The target is a coil-containing protein from an unclassified member of the Caudoviricetes, the tailed phages. The chain used here may be only one domain of it.

Target sequence: MDIEKELHYLKGIAAEYAQQRAHMEYLKEFRKSKKAMLINEAAKEGLKTAQERESYAYSHEEYLCLLDGLKVATEDAERLRIMIKTCEMQIDAKKTREMRDMAEMRLR

The site lies on two helical stretches, one from Glu16 to Lys34 and the other from Glu62 to Arg79. It is mixed in character. Tyr26, Leu27, Phe30, Leu66 and Val72 offer nonpolar or aromatic surface; Glu16, Glu62, Asp68 and Asp76 carry negative charge; Gln19, Gln20 and His23 can hydrogen-bond; and Lys34, Lys71 and Arg79 add positive charge. The binder is a 69-residue minibinder that meets this surface mainly through its second and third helices.

Starting design: DDDDDEESLRRRVREARQAIDRIDEDDDDDDARRRRRQLTSFVNFVLKNYPGNPEKLARYLKQILVMAR

A model of the two together, with the target as the first chain:
Amino acid sequence: MDIEKELHYLKGIAAEYAQQRAHMEYLKEFRKSKKAMLINEAAKEGLKTAQERESYAYSHEEYLCLLDGLKVATEDAERLRIMIKTCEMQIDAKKTREMRDMAEMRLR
Amino acid sequence: DDDDDEESLRRRVREARQAIDRIDEDDDDDDARRRRRQLTSFVNFVLKNYPGNPEKLARYLKQILVMAR
Repeated sequence: MDIEKELHYLKGIAAEYAQQRAHMEYLKEFRKSKKAMLINEAAKEGLKTAQERESYAYSHEEYLCLLDGLKVATEDAERLRIMIKTCEMQIDAKKTREMRDMAEMRLR
Repeated sequence: DDDDDEESLRRRVREARQAIDRIDEDDDDDDARRRRRQLTSFVNFVLKNYPGNPEKLARYLKQILVMAR
């Protein structure tokens, strides 16, 4: 495969990774904010103990939705990270082969 | 699968965009403006990058809707 085509591909997946990772990190922080909002909602609904309020927040459909969202965002970010690493390894392998081939040509 | 039809996906996209448009109803809320910008950008990103995966798109649009509320 042409190194220039691999570099172009790498640039594209790096941009995708940046977007995906940024969302993953934002979602981590938003999840904490959502939990706090739900704990406050539980207090307004009359739940008096910290344990009751936390149970309300952690079992809430919106909190569970954000947990699922974080799972899928993490999976996609990790996939892209691995694809980047693989592409870098392929580029390095091709450069090594080209250097070896040039060295052999000089010995002939 | 009946749950992943194209009309259901279009409805989820419409709902997510409408919820995002309601963010930043307050004049001076920088966090709301940032949230609106980030969610809009990410909706566009997932539609561009996962067009053949309606189940993944539904999962992302559901969480985006929650984040927009």

Every structure and every binding outcome described here is calculated by a model, and none has been measured. Each mutant is compared with the working design, the best version so far.

**Mutant F45S**

This replacement puts serine in place of Phe45, in helix 2 of the binder. F45S is predicted to be a large loss for binding, so the starting design remains the working design. Phe45 lies against the target's Glu16, Gln19 and Gln20. The model gives no reliable placement for the serine. A likely reason for the loss is size: in this setting, serine is too small to replace the packing of a phenylalanine.

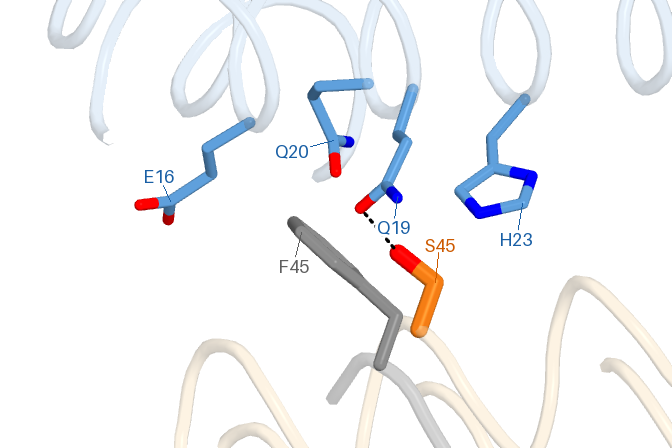
F45S, with the old side chain in gray, the new one in orange and the target's Glu16, Gln19, Gln20 and His23 in blue. Each close-up shows one of several predicted models, with close polar atoms joined by dashes; some don't hold up in repeat predictions, and the text doesn't count them.

**Mutant R69Q**

Here glutamine replaces Arg69, the binder's last residue. Predicted binding by the R69Q variant trails that of the working design by a wide margin, and the replacement is dropped. Arg69 forms a salt bridge with the target's Glu62. Glutamine is polar but uncharged, so it cannot make that pairing, which probably accounts for at least part of the loss. Its own contacts cannot be modelled with confidence.

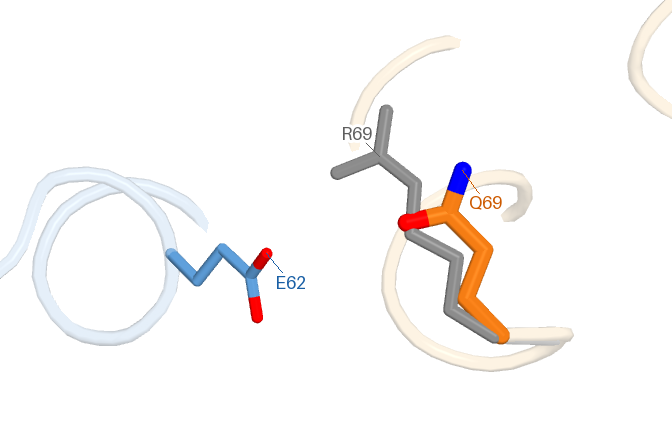
R69Q, with the target's Glu62.

**Mutant Y50H/Y60N**

Two binder tyrosines change together: Tyr50, in the loop after helix 2, becomes histidine, and Tyr60, in helix 3, becomes asparagine. With Y50H/Y60N, the predicted affinity of the binder for the target falls steeply, and the working design stands. Tyr50 hydrogen-bonds to Gln20, Asp76 and Arg79 of the target. Tyr60 hydrogen-bonds to Gln20, Asp76 and the backbone of Val72, and also packs against Val72 and Ala73. Asparagine has no aromatic ring to cover that nonpolar patch, which may contribute. The new contacts are uncertain, and the pair does not show how much each replacement costs.

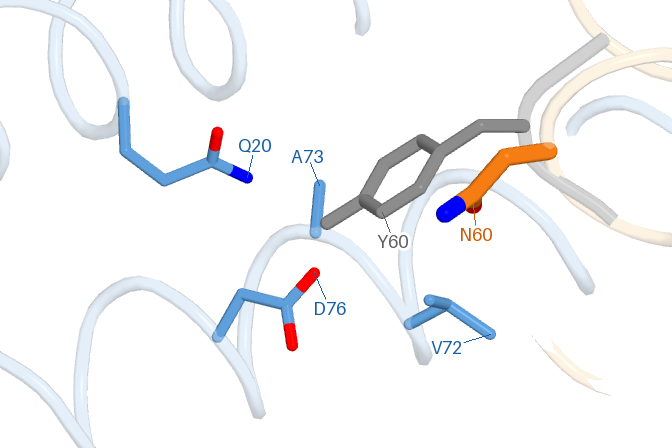
Y60N, with the target's Gln20, Val72, Ala73 and Asp76.

**Mutant E25A**

Glu25 sits in the loop between helices 1 and 2 of the binder, and alanine takes its place. The binder with E25A should bind the target less avidly than the working design, which is kept. Neither side chain has a lasting contact with the target, so nothing at position 25 itself explains the prediction. The changes appear elsewhere: Arg35 no longer packs on Tyr26, Lys56 no longer packs on Val72, and Tyr60 loses its hydrogen bond to the backbone of Val72. How the loop replacement would cause this is not clear from the contacts.

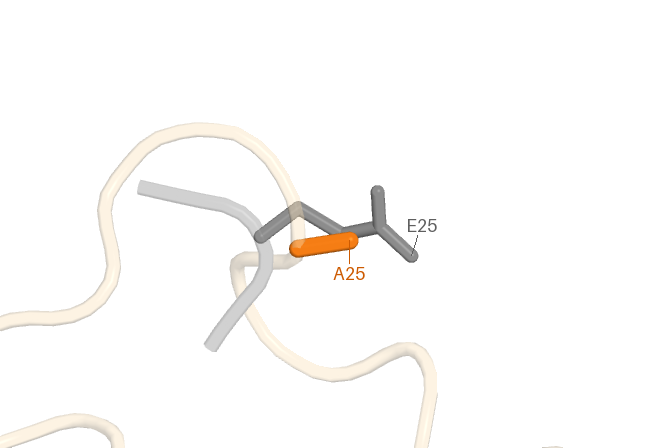
E25A, with no target residue close enough to be drawn.

**Mutant R35V/R59Y**

Valine replaces Arg35 in helix 2, and tyrosine replaces Arg59 in helix 3. R35V/R59Y is a large predicted loss for binding and is not carried forward. In the working design, Arg35 packs on the target's Tyr26, while Arg59 forms a salt bridge with Asp68 and packs on Val72. Valine is shorter than arginine and uncharged, so it may give up the contact with Tyr26. The mutant's pose is too uncertain to confirm this, or to divide the loss between the two positions.

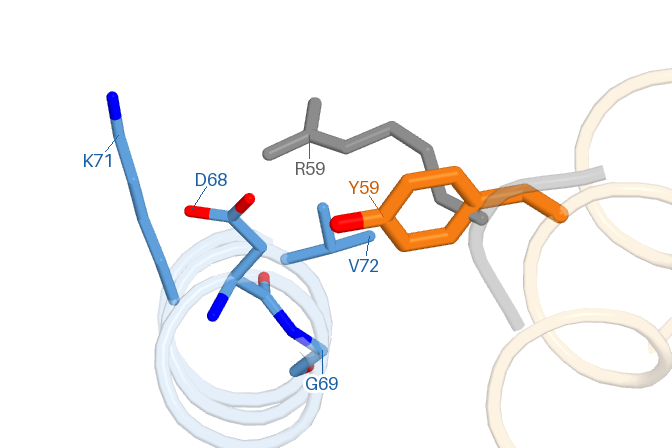
R59Y, with the target's Asp68, Gly69, Lys71 and Val72.

**Mutant R34M/R35Y**

Neighbouring arginines in helix 2 are replaced, Arg34 by methionine and Arg35 by tyrosine. Predicted binding by the R34M/R35Y variant trails far behind that of the working design, which does not change. Both arginines pack on the target's Tyr26. The new side chains could still offer nonpolar surface, but neither carries a positive charge. Losing that charge beside an aromatic ring is a plausible cause, though no dependable contacts are available for the mutant.

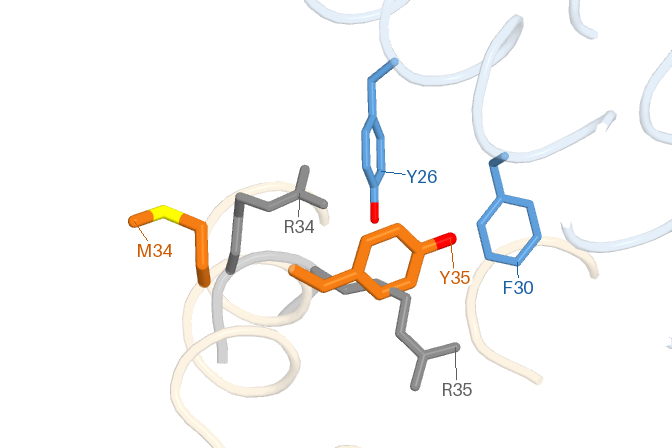
R34M/R35Y laid onto the earlier design's pose, with the target's Tyr26 and Phe30.

**Mutant F42Y/F45Y**

Two phenylalanines on helix 2, Phe42 and Phe45, both become tyrosine. With F42Y/F45Y, the predicted affinity for the target falls sharply, and the working design holds its place. Phe42 packs on Gln20 and His23, and Phe45 on Glu16, Gln19 and Gln20. In the mutant, Tyr42 hydrogen-bonds to His23 and packs on His23, Tyr26, Leu27 and Phe30, while Tyr45 hydrogen-bonds to the backbone of His23 and packs on His23 and Tyr26.

The binder has moved across the site. It gains salt bridges from Asp31 to the target's Lys44 and from Arg35 to Glu62, and packing of Arg34 on Met37. It loses the packing of Arg35 on Tyr26, Asn49 on Glu16 and Lys56 on Val72. The added polar hydroxyls may disfavor the original placement, but the list of contacts alone does not explain so large a loss.

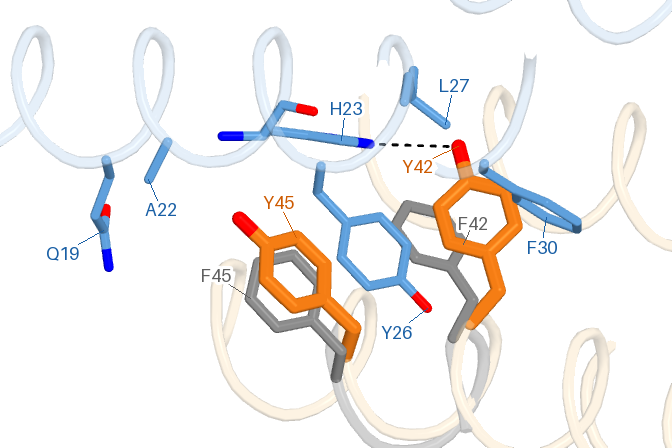
F42Y/F45Y, with the old binder laid onto the new pose and the target's Gln19, Ala22, His23, Tyr26, Leu27 and Phe30.

**Mutant K56Y/Q63H**

Both replacements lie in helix 3: tyrosine for Lys56 and histidine for Gln63. The binder with K56Y/Q63H should bind the target far less avidly than the working design, so neither is kept. Lys56 packs on Val72 and Asp76 and forms a salt bridge with Asp76, although it also sits near the like-charged Arg79. Gln63 hydrogen-bonds to His23 and packs on Gly69. Tyrosine cannot supply the positive charge that pairs with Asp76, a probable contributor. The modelled pose is not trustworthy enough to show what replaces these contacts.

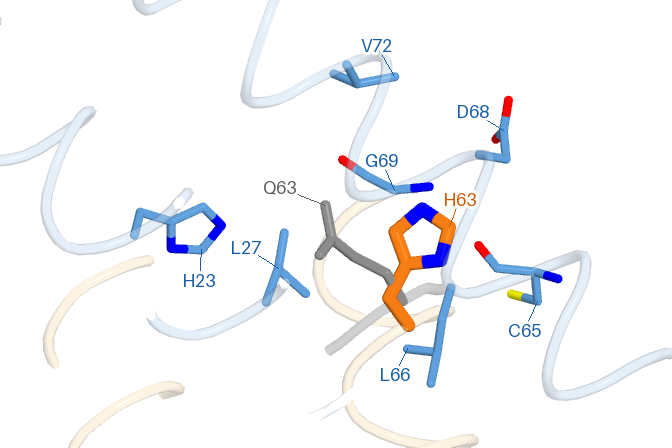
Q63H, with the target's His23, Leu27, Cys65, Leu66, Asp68, Gly69 and Val72.

**Mutant N49K**

Lysine replaces Asn49, near the end of helix 2. N49K is a predicted gain for binding and becomes the working design. Asn49 packs on the target's Glu16; Lys49 keeps that packing and adds a salt bridge to the same residue. The backbone of Ser41 also gains a hydrogen bond to Gln19. Placing a positive charge beside a glutamate is the likely source of the improvement.

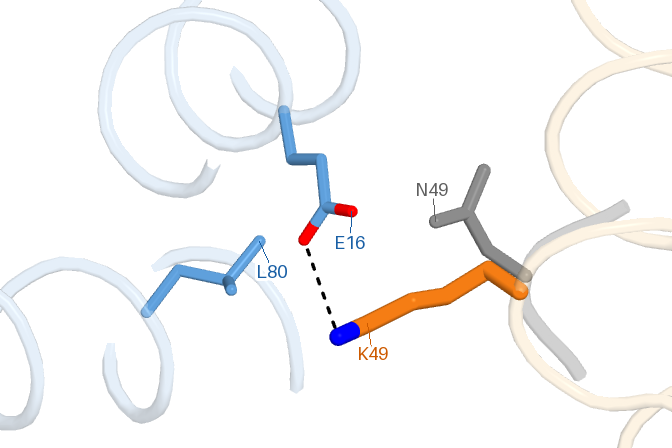
N49K, with the target's Glu16 and Leu80.

**Mutant D21A/S41D**

Alanine replaces Asp21 in helix 1, and aspartate replaces Ser41 in helix 2. Predicted binding by the D21A/S41D variant resembles that of the working design, which stays as it is. Position 21 has no steady contact with the target before or after. At position 41, the backbone hydrogen bond to Gln19 survives, while the one made by the serine side chain disappears. The surviving backbone contact may soften the effect.

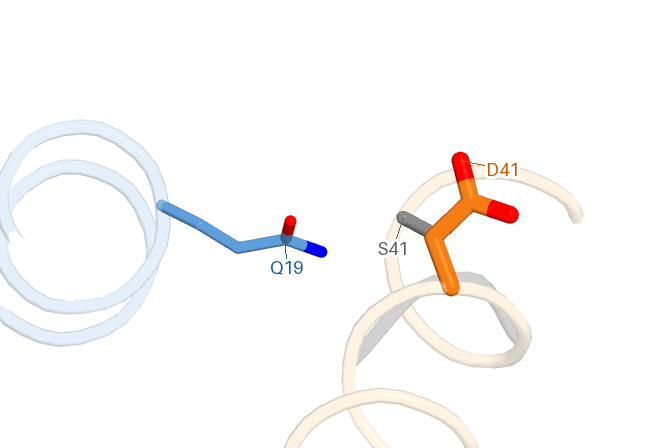
S41D, with the target's Gln19.

**Mutant R35K**

Arg35, in helix 2, becomes lysine. With R35K, the predicted affinity for the target stays about where it was, and the working design keeps its arginine. In this background Arg35 makes only slight contact with Tyr26 and Phe30, and Lys35 does the same. Both side chains are long and positively charged, which probably explains why the exchange matters so little.

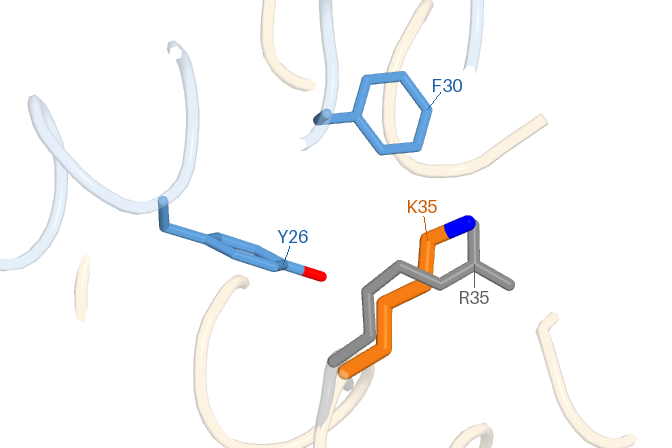
R35K, with the target's Tyr26 and Phe30.

**Mutant F45S/Q63A**

Serine replaces Phe45 in helix 2, now alongside alanine for Gln63 in helix 3. The binder with F45S/Q63A should bind the target more avidly than the working design, and both replacements are carried forward. Phe45's packing on Glu16, Gln19 and Gln20 gives way to a hydrogen bond from Ser45 to Gln19. Gln63 loses its hydrogen bond to His23 and its packing on Gly69, while Ala63 packs on Leu66.

Elsewhere, Leu39 now packs on Tyr26 and Lys49 hydrogen-bonds to Gln20, but Ser41 loses its hydrogen bonds to Gln19 and Phe42 its packing on Gln20. A small nonpolar side chain suits Leu66, which may help. Still, the contacts do not settle why F45S is tolerated here after failing alone in the starting design, and the gain belongs to the pair.

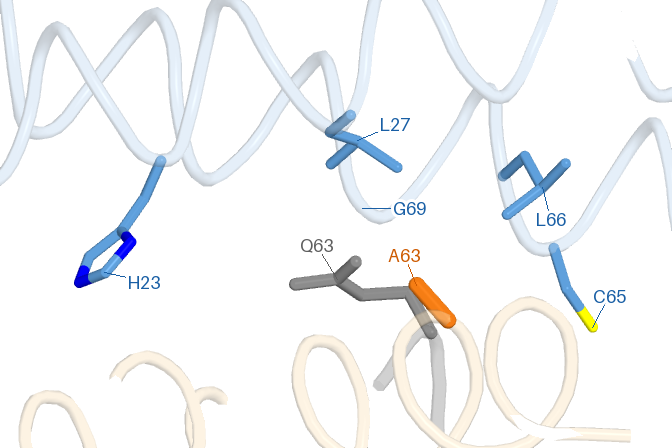
Q63A, with the target's His23, Leu27, Cys65, Leu66 and Gly69.

**Mutant K49S/Y60T**

Serine replaces Lys49 in helix 2, and threonine replaces Tyr60 in helix 3. K49S/Y60T is a predicted loss for binding, and the working design is unchanged. Lys49's hydrogen bond to Gln20 is exchanged for one from Ser49 to Glu16. Tyr60 hydrogen-bonds to Gln20 and Asp76 and packs on Val72 and Ala73, whereas Thr60 only grazes Val72. Ser41 regains a hydrogen bond to Gln19, but Leu39 loses Tyr26 and Tyr50 loses Asp76. Threonine's smaller, non-aromatic side chain probably contributes, though lysine's removal may matter too.

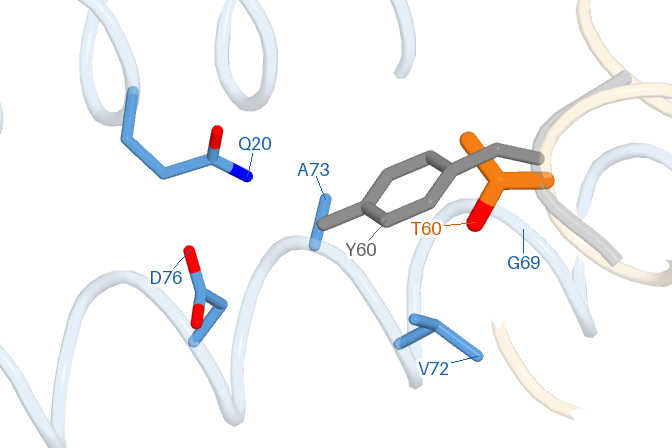
Y60T, with the target's Gln20, Gly69, Val72, Ala73 and Asp76.

**Mutant Q38V/Y50H**

Valine replaces Gln38 in helix 2, and histidine replaces Tyr50 in the following loop. Predicted binding by the Q38V/Y50H variant surpasses that of the working design, and the pair is adopted. Val38 still packs on Tyr26, and His50 still hydrogen-bonds to Asp76; Leu39 loses its packing on Tyr26. Valine's nonpolar side chain may suit the aromatic ring better than glutamine's polar one. The two effects are not separated.

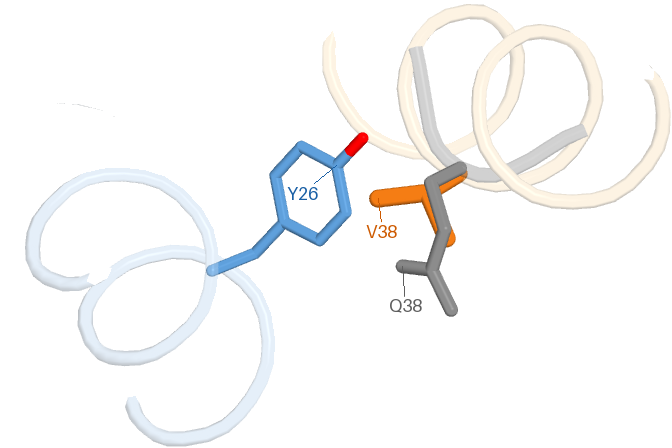
Q38V, with the target's Tyr26.

**Mutant V38H/H50M**

The same two positions change again, Val38 to histidine and His50 to methionine. With V38H/H50M, the predicted affinity for the target falls, so valine and histidine stay. His38 still packs on Tyr26, but Met50 has no steady contact where His50 hydrogen-bonds to Asp76. Lys49 trades its packing on Glu16 for a salt bridge with Asp76, Met67 gains packing on Leu66, and Ser41 loses a hydrogen bond to His23. The nonpolar methionine is a poor substitute beside an aspartate, a likely part of the loss.

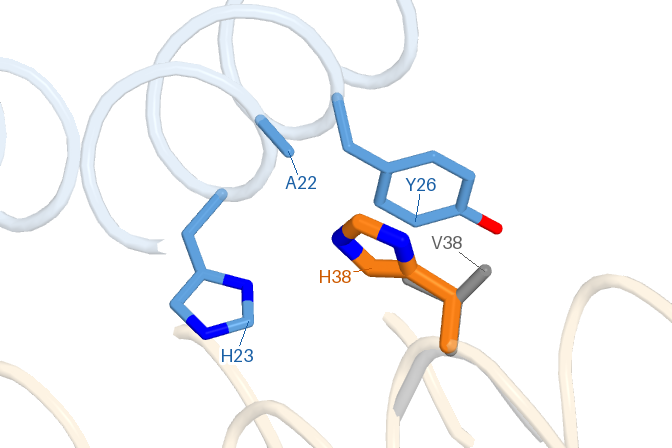
V38H, with the target's Ala22, His23 and Tyr26.

**Mutant K49R/R59Y**

Arginine replaces Lys49 in helix 2, and tyrosine replaces Arg59 in helix 3. The binder with K49R/R59Y should bind the target about as avidly as the working design, which is retained. Arg49 keeps the hydrogen bond to Gln20 and forms a salt bridge with Glu16. Tyr59 still packs on Asp68 and Val72, but gives up the salt bridge with Asp68. It also removes a positive charge from beside the target's Lys71, which may offset that sacrifice.

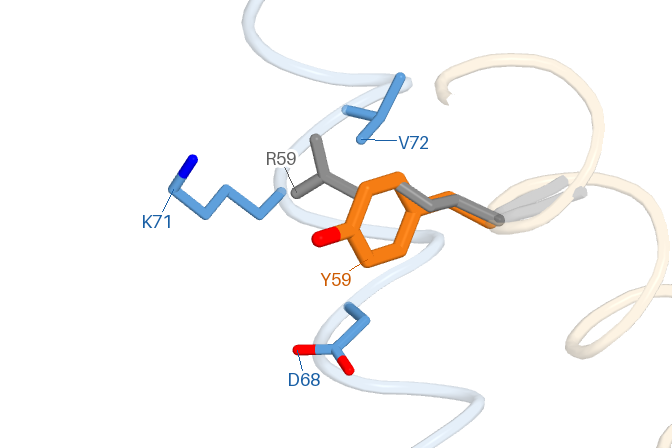
R59Y, with the target's Asp68, Lys71 and Val72.

**The final design**

The best design overall is the Q38V/Y50H mutant, which also carries N49K and F45S/Q63A from earlier rounds. Its predicted binding is far better than that of the starting design, and its interface is modelled with confidence.

Final design: DDDDDEESLRRRVREARQAIDRIDEDDDDDDARRRRRVLTSFVNSVLKKHPGNPEKLARYLKAILVMAR

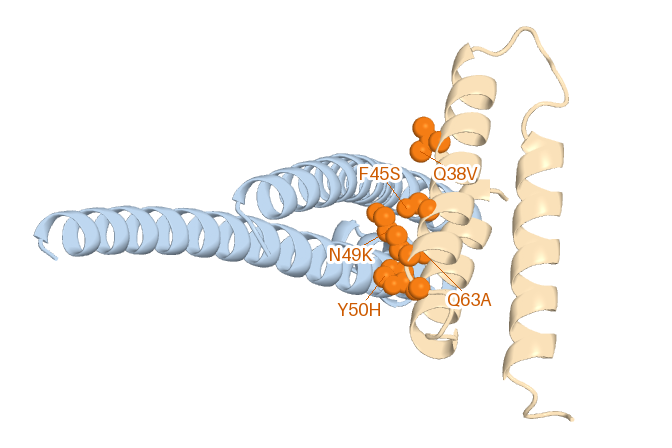
The whole final complex, with the target in pale blue, the binder in pale orange and the side chains that differ from the start as orange spheres.

**What this target wants from a binder**

The predictions favor positive charge opposite the target's acids. Lysine at position 49, beside Glu16, has the clearest support, because N49K is tested alone; arginine there appears equivalent, though tested with R59Y. Lys56 pairs with Asp76 and is best kept, although its only test includes a second replacement. Arg69 also looks important, since R69Q alone is costly, yet its salt bridge with Glu62 is not among the final contacts. Position 35 accepts arginine or lysine, while both mutants with an uncharged residue there do poorly, each with a partner change.

Around Tyr26, Leu27, Phe30 and Leu66, the models favor nonpolar side chains: valine at 38, phenylalanine at 42, alanine at 63, and the existing Val66 and Met67. Tyr60 combines an aromatic surface for Val72 and Ala73 with hydrogen bonds to Gln20 and Asp76; asparagine and threonine both accompany losses. Position 50 favors a side chain that can hydrogen-bond to Asp76, such as histidine, over methionine.

Some lessons depend on context. Serine at 45 fails in the starting design but belongs to a later gain, and tyrosine at 59 appears in both a large loss and a neutral result. The predictions advise against tyrosine at 42 and 45 together, and against assuming that a residue without target contacts, such as Glu25, is free to change.